The starting design is a 78-residue minibinder that lays two helices against a largely helical patch on its target, an anti-sigma factor antagonist from Actinomycetota. Nothing here has been measured: the structures and the effects on binding are all computed.

Target: MTRAGDLEVRVEPSAHGDATVVRVDGDLDMATSPELEEALEGADVRKRVVIDLSGCTFLDSSAVRALVATARAAESAGGEVVLVTRDPGILRVLEIASVEMMLPVHDSVELASVTPEP

Starting design: DEEDEFYDKAIEIYRKLVPKYFKIAKEKGVSDDTFDKILDILFKFLDQLVNNKLESPEEFLNLLQELVKELDDLIDDD

Predicted complex (target, then binder):
């Protein structure tokens, strides 16, 4: 059970490819998204950054905003940001937000670490 | 029924607006501050759509008109 303020964010190199994995456990809302934002500010967005949301079952618009802002920064720096999730609720939020072109979604960290983006 | 179709239509309109304004922002090279404000405006409305908090088609149209005006003003002022 994830309590308010119990978000965990871990930054580690991918076992596959030259990517950084930002692993998120817990829910992303207005109270917790600042922790993700701080971790992403420390990530090298000149490379591929994989944001692993596999441990996340809730994502609101404040989190989507942070993800999009990071994707824009990465595009400007020559890198990219990709997401990992299979959660139907998160996928629906991303679909409605129409951000899949900026934030490609993969089923696994392995695929997200090496899959070229168009 | 009618309310489900209203929400589907609202989502369809919103989904066309997001890439439109992202494209305009990129083409104009808006500042980071302006882009952050664009995101604030777009994603405030997103919560209402996702959580089914819109009470009526009239409320949706008013919010949509306000959203478009705010976005156009931000981009024109940048």

On the binder's first helix, Ile11, Tyr14, Arg15 and Val18 cover the target's stretch from Glu95 to Ser98. On the second, Phe35, Leu39 and Phe43 follow the target helix bearing Val64 and Val68, while Leu46 reaches both surfaces. Around this mostly hydrophobic center, the binder's Lys26, Asp32 and Asp40 form salt bridges with the target's Glu75, Arg72 and Arg65, respectively. Each mutant is made from the best design so far and compared with it.

With glutamine in place of Lys26 and glutamate in place of Asp40, predicted affinity stays about the same. The salt bridges to the target's Glu75 and Arg65 both dwindle to glancing contacts. Neither seems essential, perhaps because water competes well for charged groups at the edge of an interface. The starting design is retained.

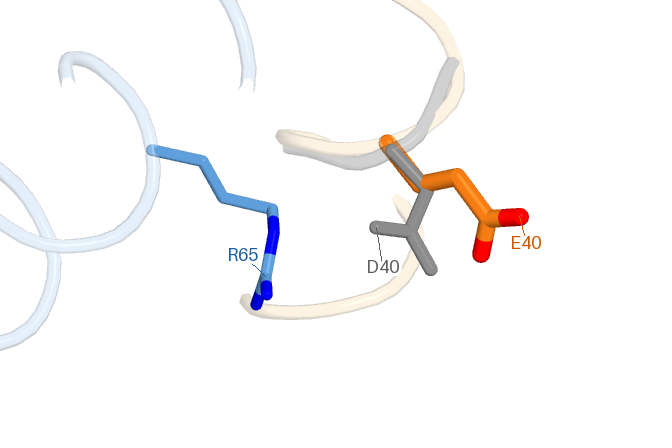
Glutamate in place of Asp40 near the target's Arg65, with the old side chain gray, the new one orange and the target blue. These views use one predicted model apiece and draw its polar contacts as dashes; the description keeps to bonds found in a majority of the models.

A mutant with glutamate in place of Pro19, glutamate in place of Asp32 and leucine in place of Phe35 has diminished predicted affinity. Glu32 preserves the salt bridge to the target's Arg72, and Glu19 reaches its Met101. However, Leu35 loses the target's Val68, and binder Leu39 draws away from its Arg65 and Ala69 partners. Looser packing along the second helix may be the cost.

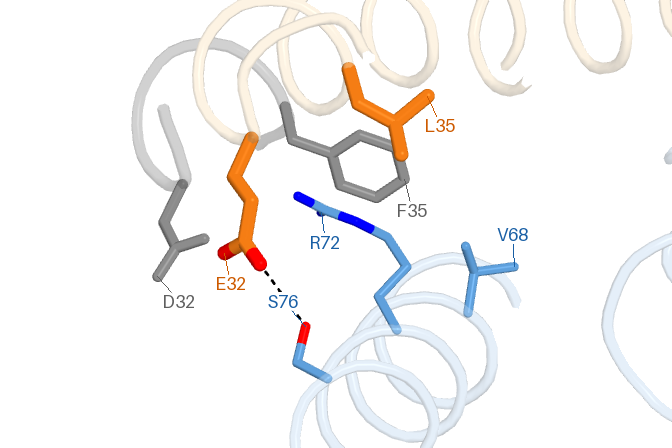
Leucine in place of Phe35 and glutamate in place of Asp32, with the target's Val68, Arg72 and Ser76.

When phenylalanine is introduced in place of Leu54, modelled binding improves. Neither side chain makes lasting contact with the target from this loop position, so the interface does not explain the gain. Phe54 is carried forward.

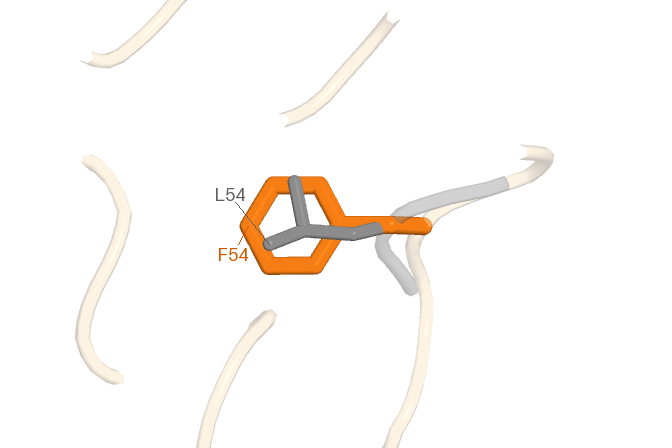
Phenylalanine in place of Leu54, with no target residue near enough to show.

For valine in place of Ile11, leucine in place of Arg15 and glutamate in place of Asp40, the prediction is that binding deteriorates sharply. Val11 only grazes the target's Ile96, and Glu40 lacks the salt bridge to its Arg65. Leucine cannot supply the hydrogen bonds that Arg15 makes to the target's Glu95 backbone and Ser98. Since Glu40 is tolerated in the first mutant, suspicion falls on the first helix.

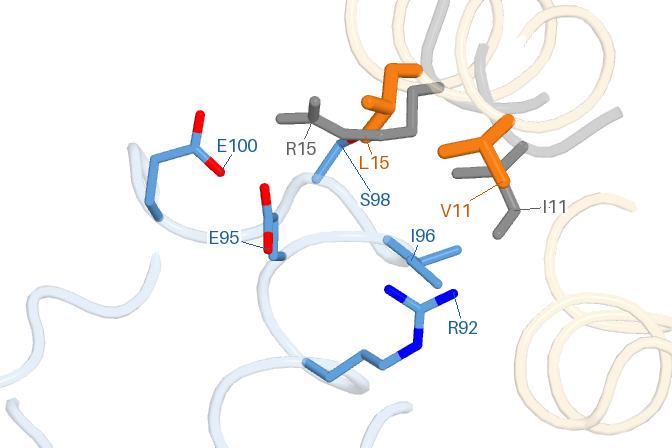
Leucine in place of Arg15 and valine in place of Ile11, facing the target's Glu95, Ile96 and Ser98.

Alanine in place of Leu46 greatly weakens predicted affinity. The leucine spans the target's Ser61, Val64, Ile96 and Ala97, whereas the mutant cannot be placed reliably on the target at all. A methyl group is presumably too small to fill this space at the center of the interface.

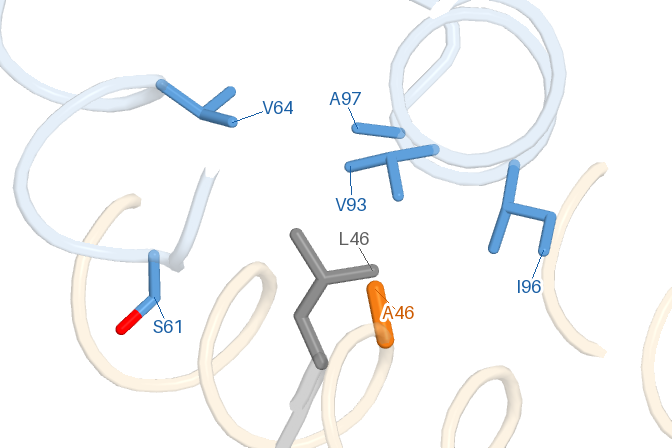
Alanine in place of Leu46, among the target's Ser61, Val64, Ile96 and Ala97.

Taken together, threonine in place of Pro19, valine in place of Phe43 and glutamine in place of Leu46 are predicted to disfavor binding strongly. Thr19 picks up the target's Met101, but Val43 loses its Val64 and Val68, and Gln46 its Ser61 and Val64. Shrinking one central side chain and making another polar probably undermines the hydrophobic core of the interface.

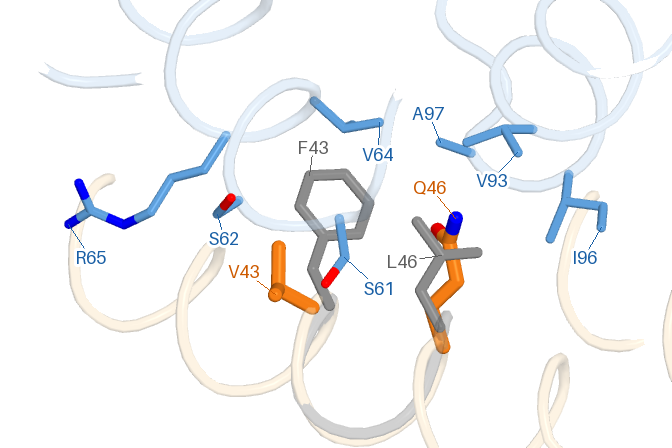
Glutamine in place of Leu46 and valine in place of Phe43, with the target's Ser61, Val64, Arg65 and Ile96.

With tyrosine in place of Arg15, glutamine in place of Asp32 and tryptophan in place of Phe35, affinity is expected to fall steeply. Tyr15 lacks arginine's hydrogen bonds, and neutral Gln32 cannot form a salt bridge with the target's Arg72. The bulkier Trp35 trades the target's Val68 for its Met102. Any of these changes could contribute.

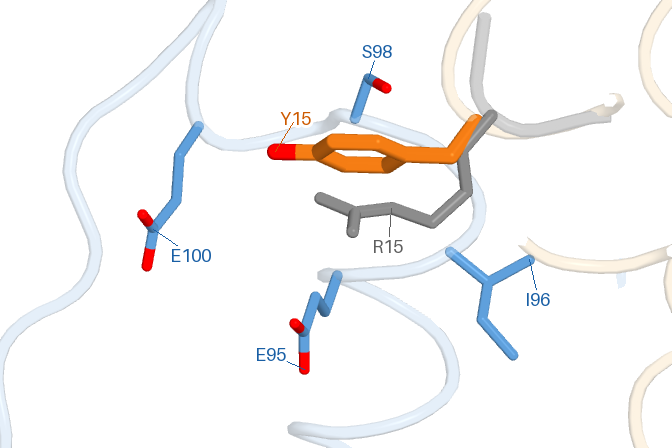
Tyrosine in place of Arg15, near the target's Glu95, Ile96, Ser98 and Glu100.

Computed affinity is much diminished by alanine in place of Val18, serine in place of Ala25 and tyrosine in place of Phe43. The tyrosine hydroxyl gains a hydrogen bond to the backbone of the target's Ala97, but the small Ala18 scarcely reaches that residue or neighboring Ser98. Binder Arg15 also exchanges its hydrogen bonds for a salt bridge, while position 25 stays clear of the target. The new bonds apparently cannot offset the losses along the first helix.

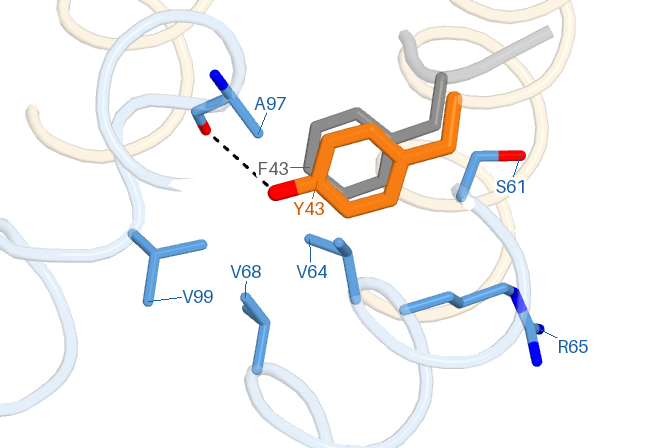
Tyrosine in place of Phe43, with the target's Val64, Arg65, Val68 and Ala97.

When the design takes isoleucine in place of Pro19, arginine in place of Lys26 and isoleucine in place of Leu46, modelled binding weakens. Ile19 settles against the target's Ser98 and Met101, and Arg26 pairs with its Glu75. Ile46, however, loses the target's Val64 and Ile96. This suggests that added contacts at the edge do not make up for a poorer fit at the center.

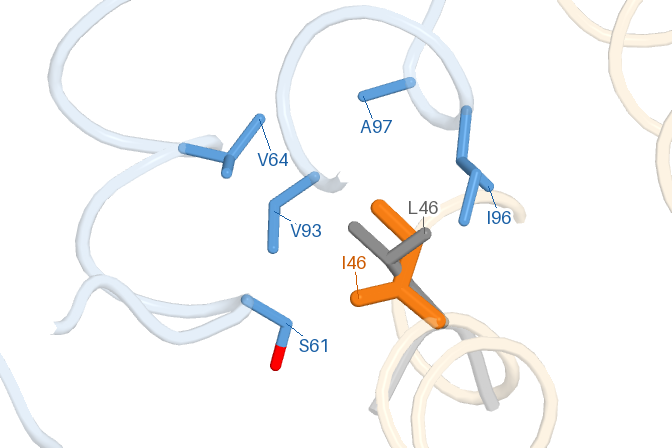
Isoleucine in place of Leu46, beside the target's Ser61, Val64, Ile96 and Ala97.

The forecast for phenylalanine in place of Ile11, glutamate in place of Val30 and tyrosine in place of Val50 is that binding deteriorates severely. Beforehand, Ile11 and Val50 both touch the target's Ile96, and the backbone of Val30 hydrogen-bonds to its Arg72. The mutant has no dependable bound arrangement. Crowding by the aromatic rings is plausible, but there are no new contacts to confirm it.

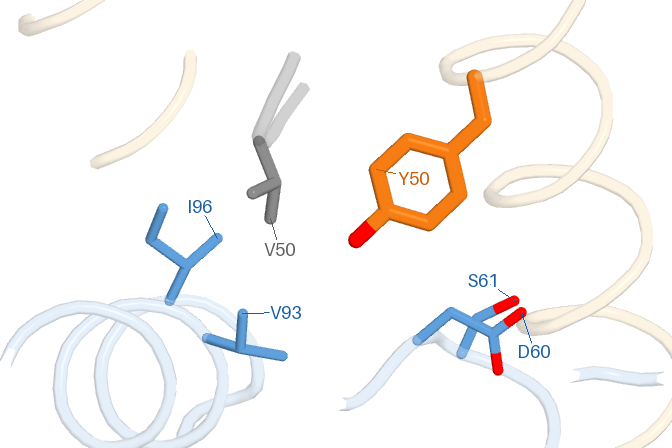
Tyrosine in place of Val50, overlaid on the earlier design's pose beside the target's Asp60, Ser61, Val93 and Ile96.

Valine in place of Ile11, paired with asparagine in place of Pro19, improves predicted affinity. Val11 still rests on the target's Ile96. Where proline only brushes the target's Ser98, Asn19 forms a hydrogen bond, while binder Arg15 gives up its own bond to that serine. The amide may suit this polar loop residue, although neither mutation is tested alone. Both are carried forward.

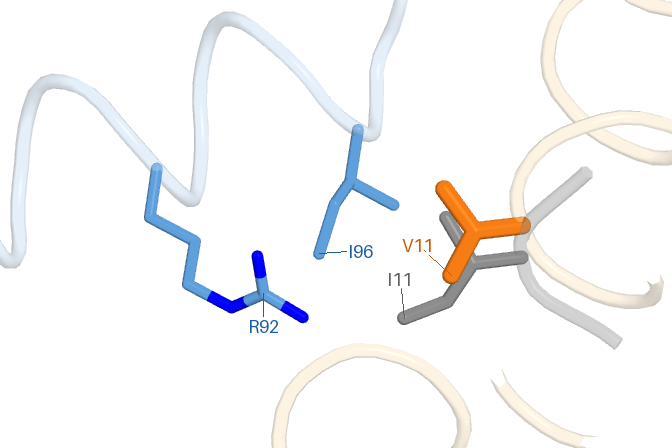
Valine in place of Ile11, next to the target's Arg92 and Ile96.

As a pair, asparagine in place of Phe35 and tryptophan in place of Leu49 are computed to disfavor binding heavily. Phe35 ordinarily lies against the target's Val68 and Arg72, and Leu49 against its Ile96, but no trustworthy complex emerges for the mutant. Lost hydrophobic surface at one site, excess bulk at the other, or both could be responsible.

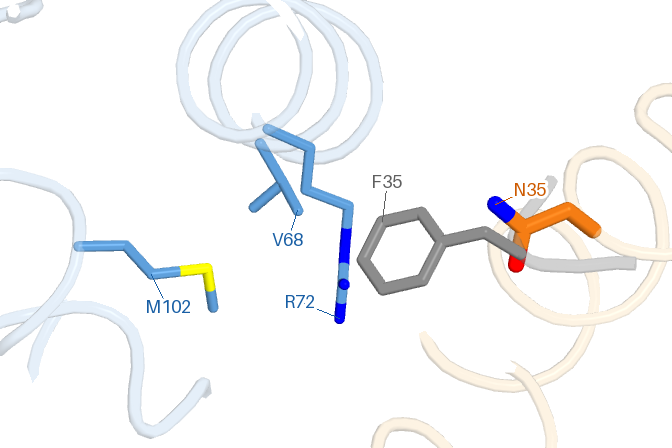
Asparagine in place of Phe35, with the target's Val68, Arg72 and Met102.

With phenylalanine in place of Tyr7, affinity is expected to decrease. In the best design so far, this first-helix tyrosine hydrogen-bonds to the target's Arg92, whereas phenylalanine merely skims that residue and nearby Ile96. Because the mutation removes only a hydroxyl group, the lost bond is the likely cause.

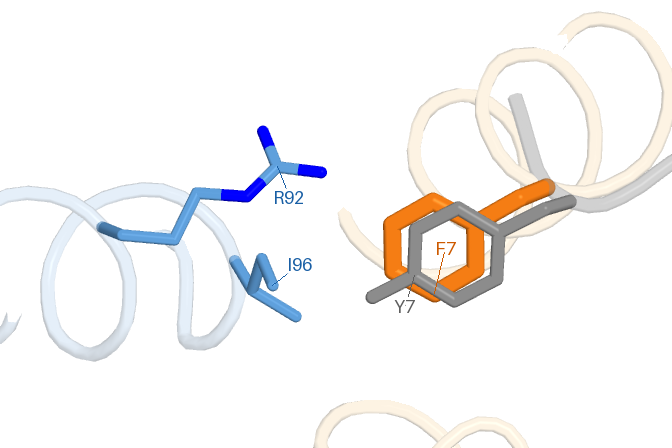
Phenylalanine in place of Tyr7, near the target's Arg92 and Ile96.

Predicted affinity is retained with isoleucine in place of Leu49. This second-helix position largely withdraws from the target's Ile96, while binder Arg15 gains contact with the target's Glu95. Close packing at position 49 seems dispensable, but the mutation offers no clear benefit and is not kept.

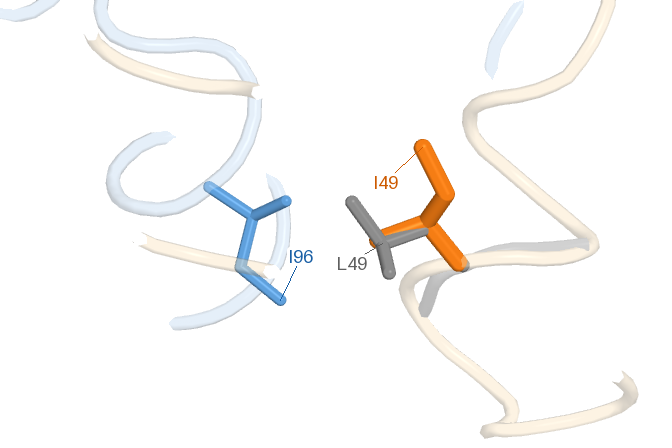
Isoleucine in place of Leu49, beside the target's Ile96.

When glutamine in place of Ala10, asparagine in place of Gly29 and lysine in place of Asp36 are introduced, modelled binding improves. Gln10 stays off the target, and Asn29, in a loop, just brushes its Arg72. Position 36 loses a backbone hydrogen bond to the target's Arg65, and binder Phe43 loses the target's Val68. These contacts do not account for the gain. All three mutations are carried forward.

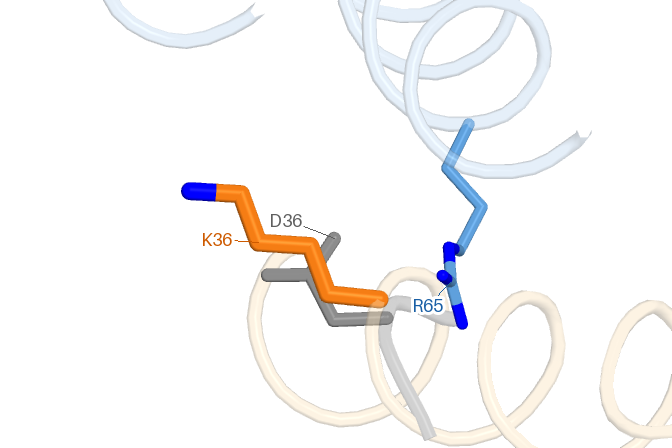
Lysine in place of Asp36, near the target's Arg65.

For tyrosine in place of Phe43 and isoleucine in place of Leu49, the prediction is that binding deteriorates. Tyr43 again hydrogen-bonds to the backbone of the target's Ala97, and Ile49 again eases away from its Ile96. Since Ile49 alone is neutral in the preceding design, tyrosine is the likelier cause. Burying its hydroxyl may cost more than the bond returns.

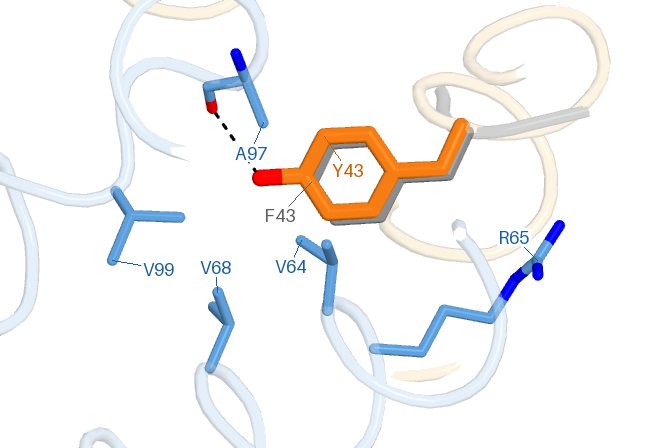
Tyrosine in place of Phe43, among the target's Val64, Arg65, Ala97 and Val99.

Arginine in place of Lys26 leaves predicted affinity essentially as it is. Either side chain forms a salt bridge with the target's Glu75, so the positive groups appear interchangeable here. The design keeps its lysine.

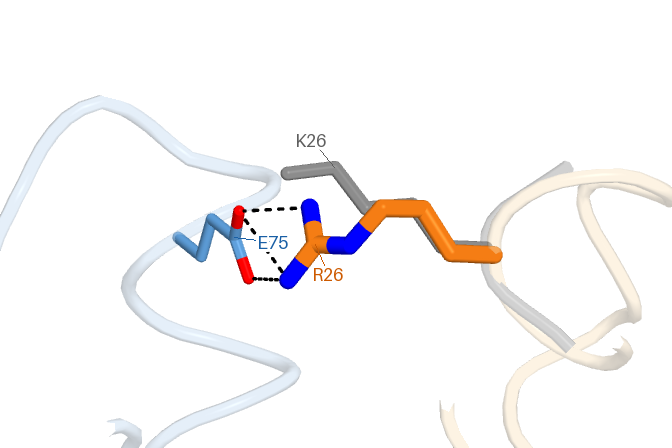
Arginine in place of Lys26, opposite the target's Glu75.

Taken on its own, methionine in place of Val50 is predicted to disfavor binding strongly. It touches the target's Val93 and Ile96 just as valine does, but binder Leu46, one turn away, loses the target's Ser61 and Val64. The longer side chain may prop this end of the helix away from the surface. A mutation can thus keep its own contacts while disturbing a neighbor's.

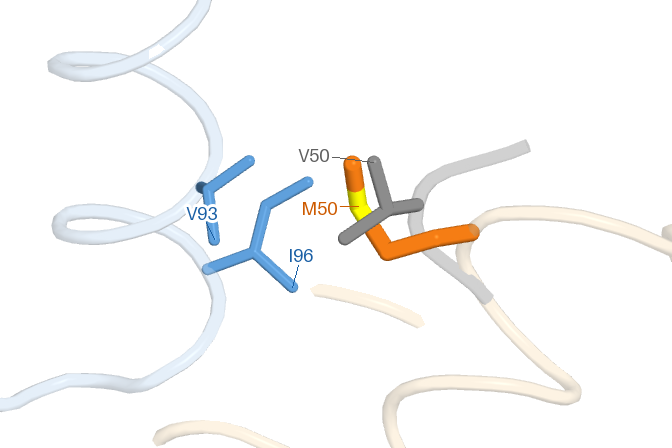
Methionine in place of Val50, with the target's Val93 and Ile96.

With isoleucine in place of Leu46 as the sole mutation, affinity is expected to drop sharply. Ile46 keeps the target's Ile96 and Ala97 but loses its Ser61 and Val64, and binder Asp47 no longer nestles against that serine. Isoleucine matches leucine in size but branches nearer the backbone, so shape appears to matter as well as hydrophobicity. Leucine stays.

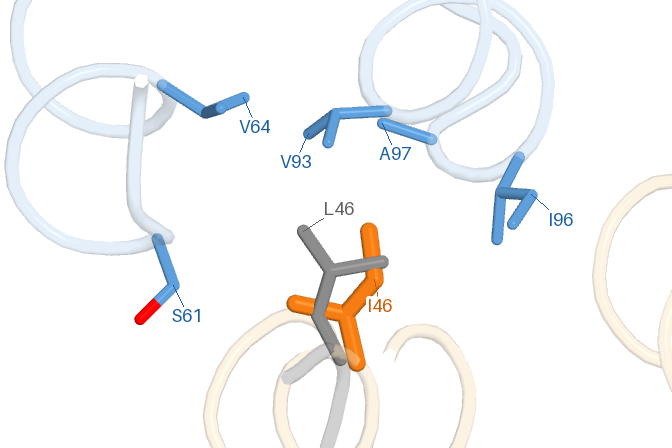
Isoleucine in place of Leu46, surrounded by the target's Ser61, Val64, Val93, Ile96 and Ala97.

The best design overall carries glutamine in place of Ala10, valine in place of Ile11, asparagine in place of both Pro19 and Gly29, lysine in place of Asp36 and phenylalanine in place of Leu54. It is predicted to bind far better than the starting design, and its interface is modelled with confidence.

Final design: DEEDEFYDKQVEIYRKLVNKYFKIAKEKNVSDDTFKKILDILFKFLDQLVNNKFESPEEFLNLLQELVKELDDLIDDD

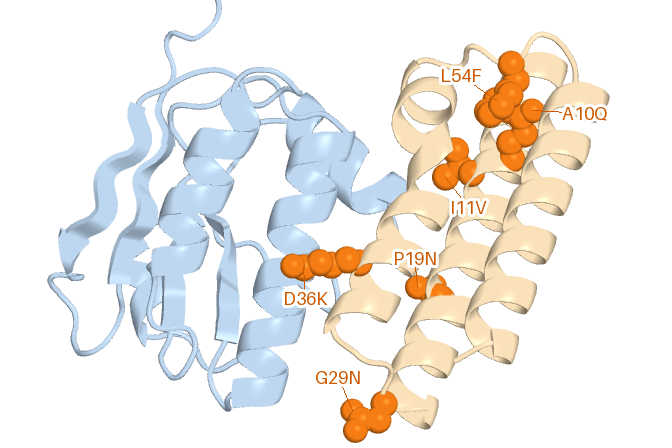
The whole final complex, with the target pale blue, the binder pale orange and the side chains that differ from the start as orange spheres.

Against this target, the predictions favor a closely fitted hydrophobic center over its Val64, Val93, Ile96 and Ala97. The clearest preferences, each supported by single mutations, are leucine at binder position 46 and a compact valine at 50. Phenylalanine at 35 and 43 and valine at 18 also seem worth preserving, although that evidence comes from combined mutations. Positions 11 and 49 can accept a similar aliphatic side chain.

Around that center, the favored binder offers hydrogen bonds: Tyr7 toward the target's Arg92, Arg15 to its Glu95 backbone and Asn19 to its Ser98. Only the tyrosine is tested alone, and its bond is not a steady feature of the final complex. Lys26, Asp32 and Asp40 complement the target's Glu75, Arg72 and Arg65, though positions 26 and 40 appear forgiving. Phe54 is favored, as is the group of Gln10, Asn29 and Lys36, for reasons the contacts do not reveal.

The predictions argue against shrinking or rebranching the binder's Leu46, lengthening Val50 or removing the hydroxyl of Tyr7. More tentatively, they discourage replacing Arg15, adding polar groups to the hydrophobic center, or giving up central packing for extra contacts at the edge.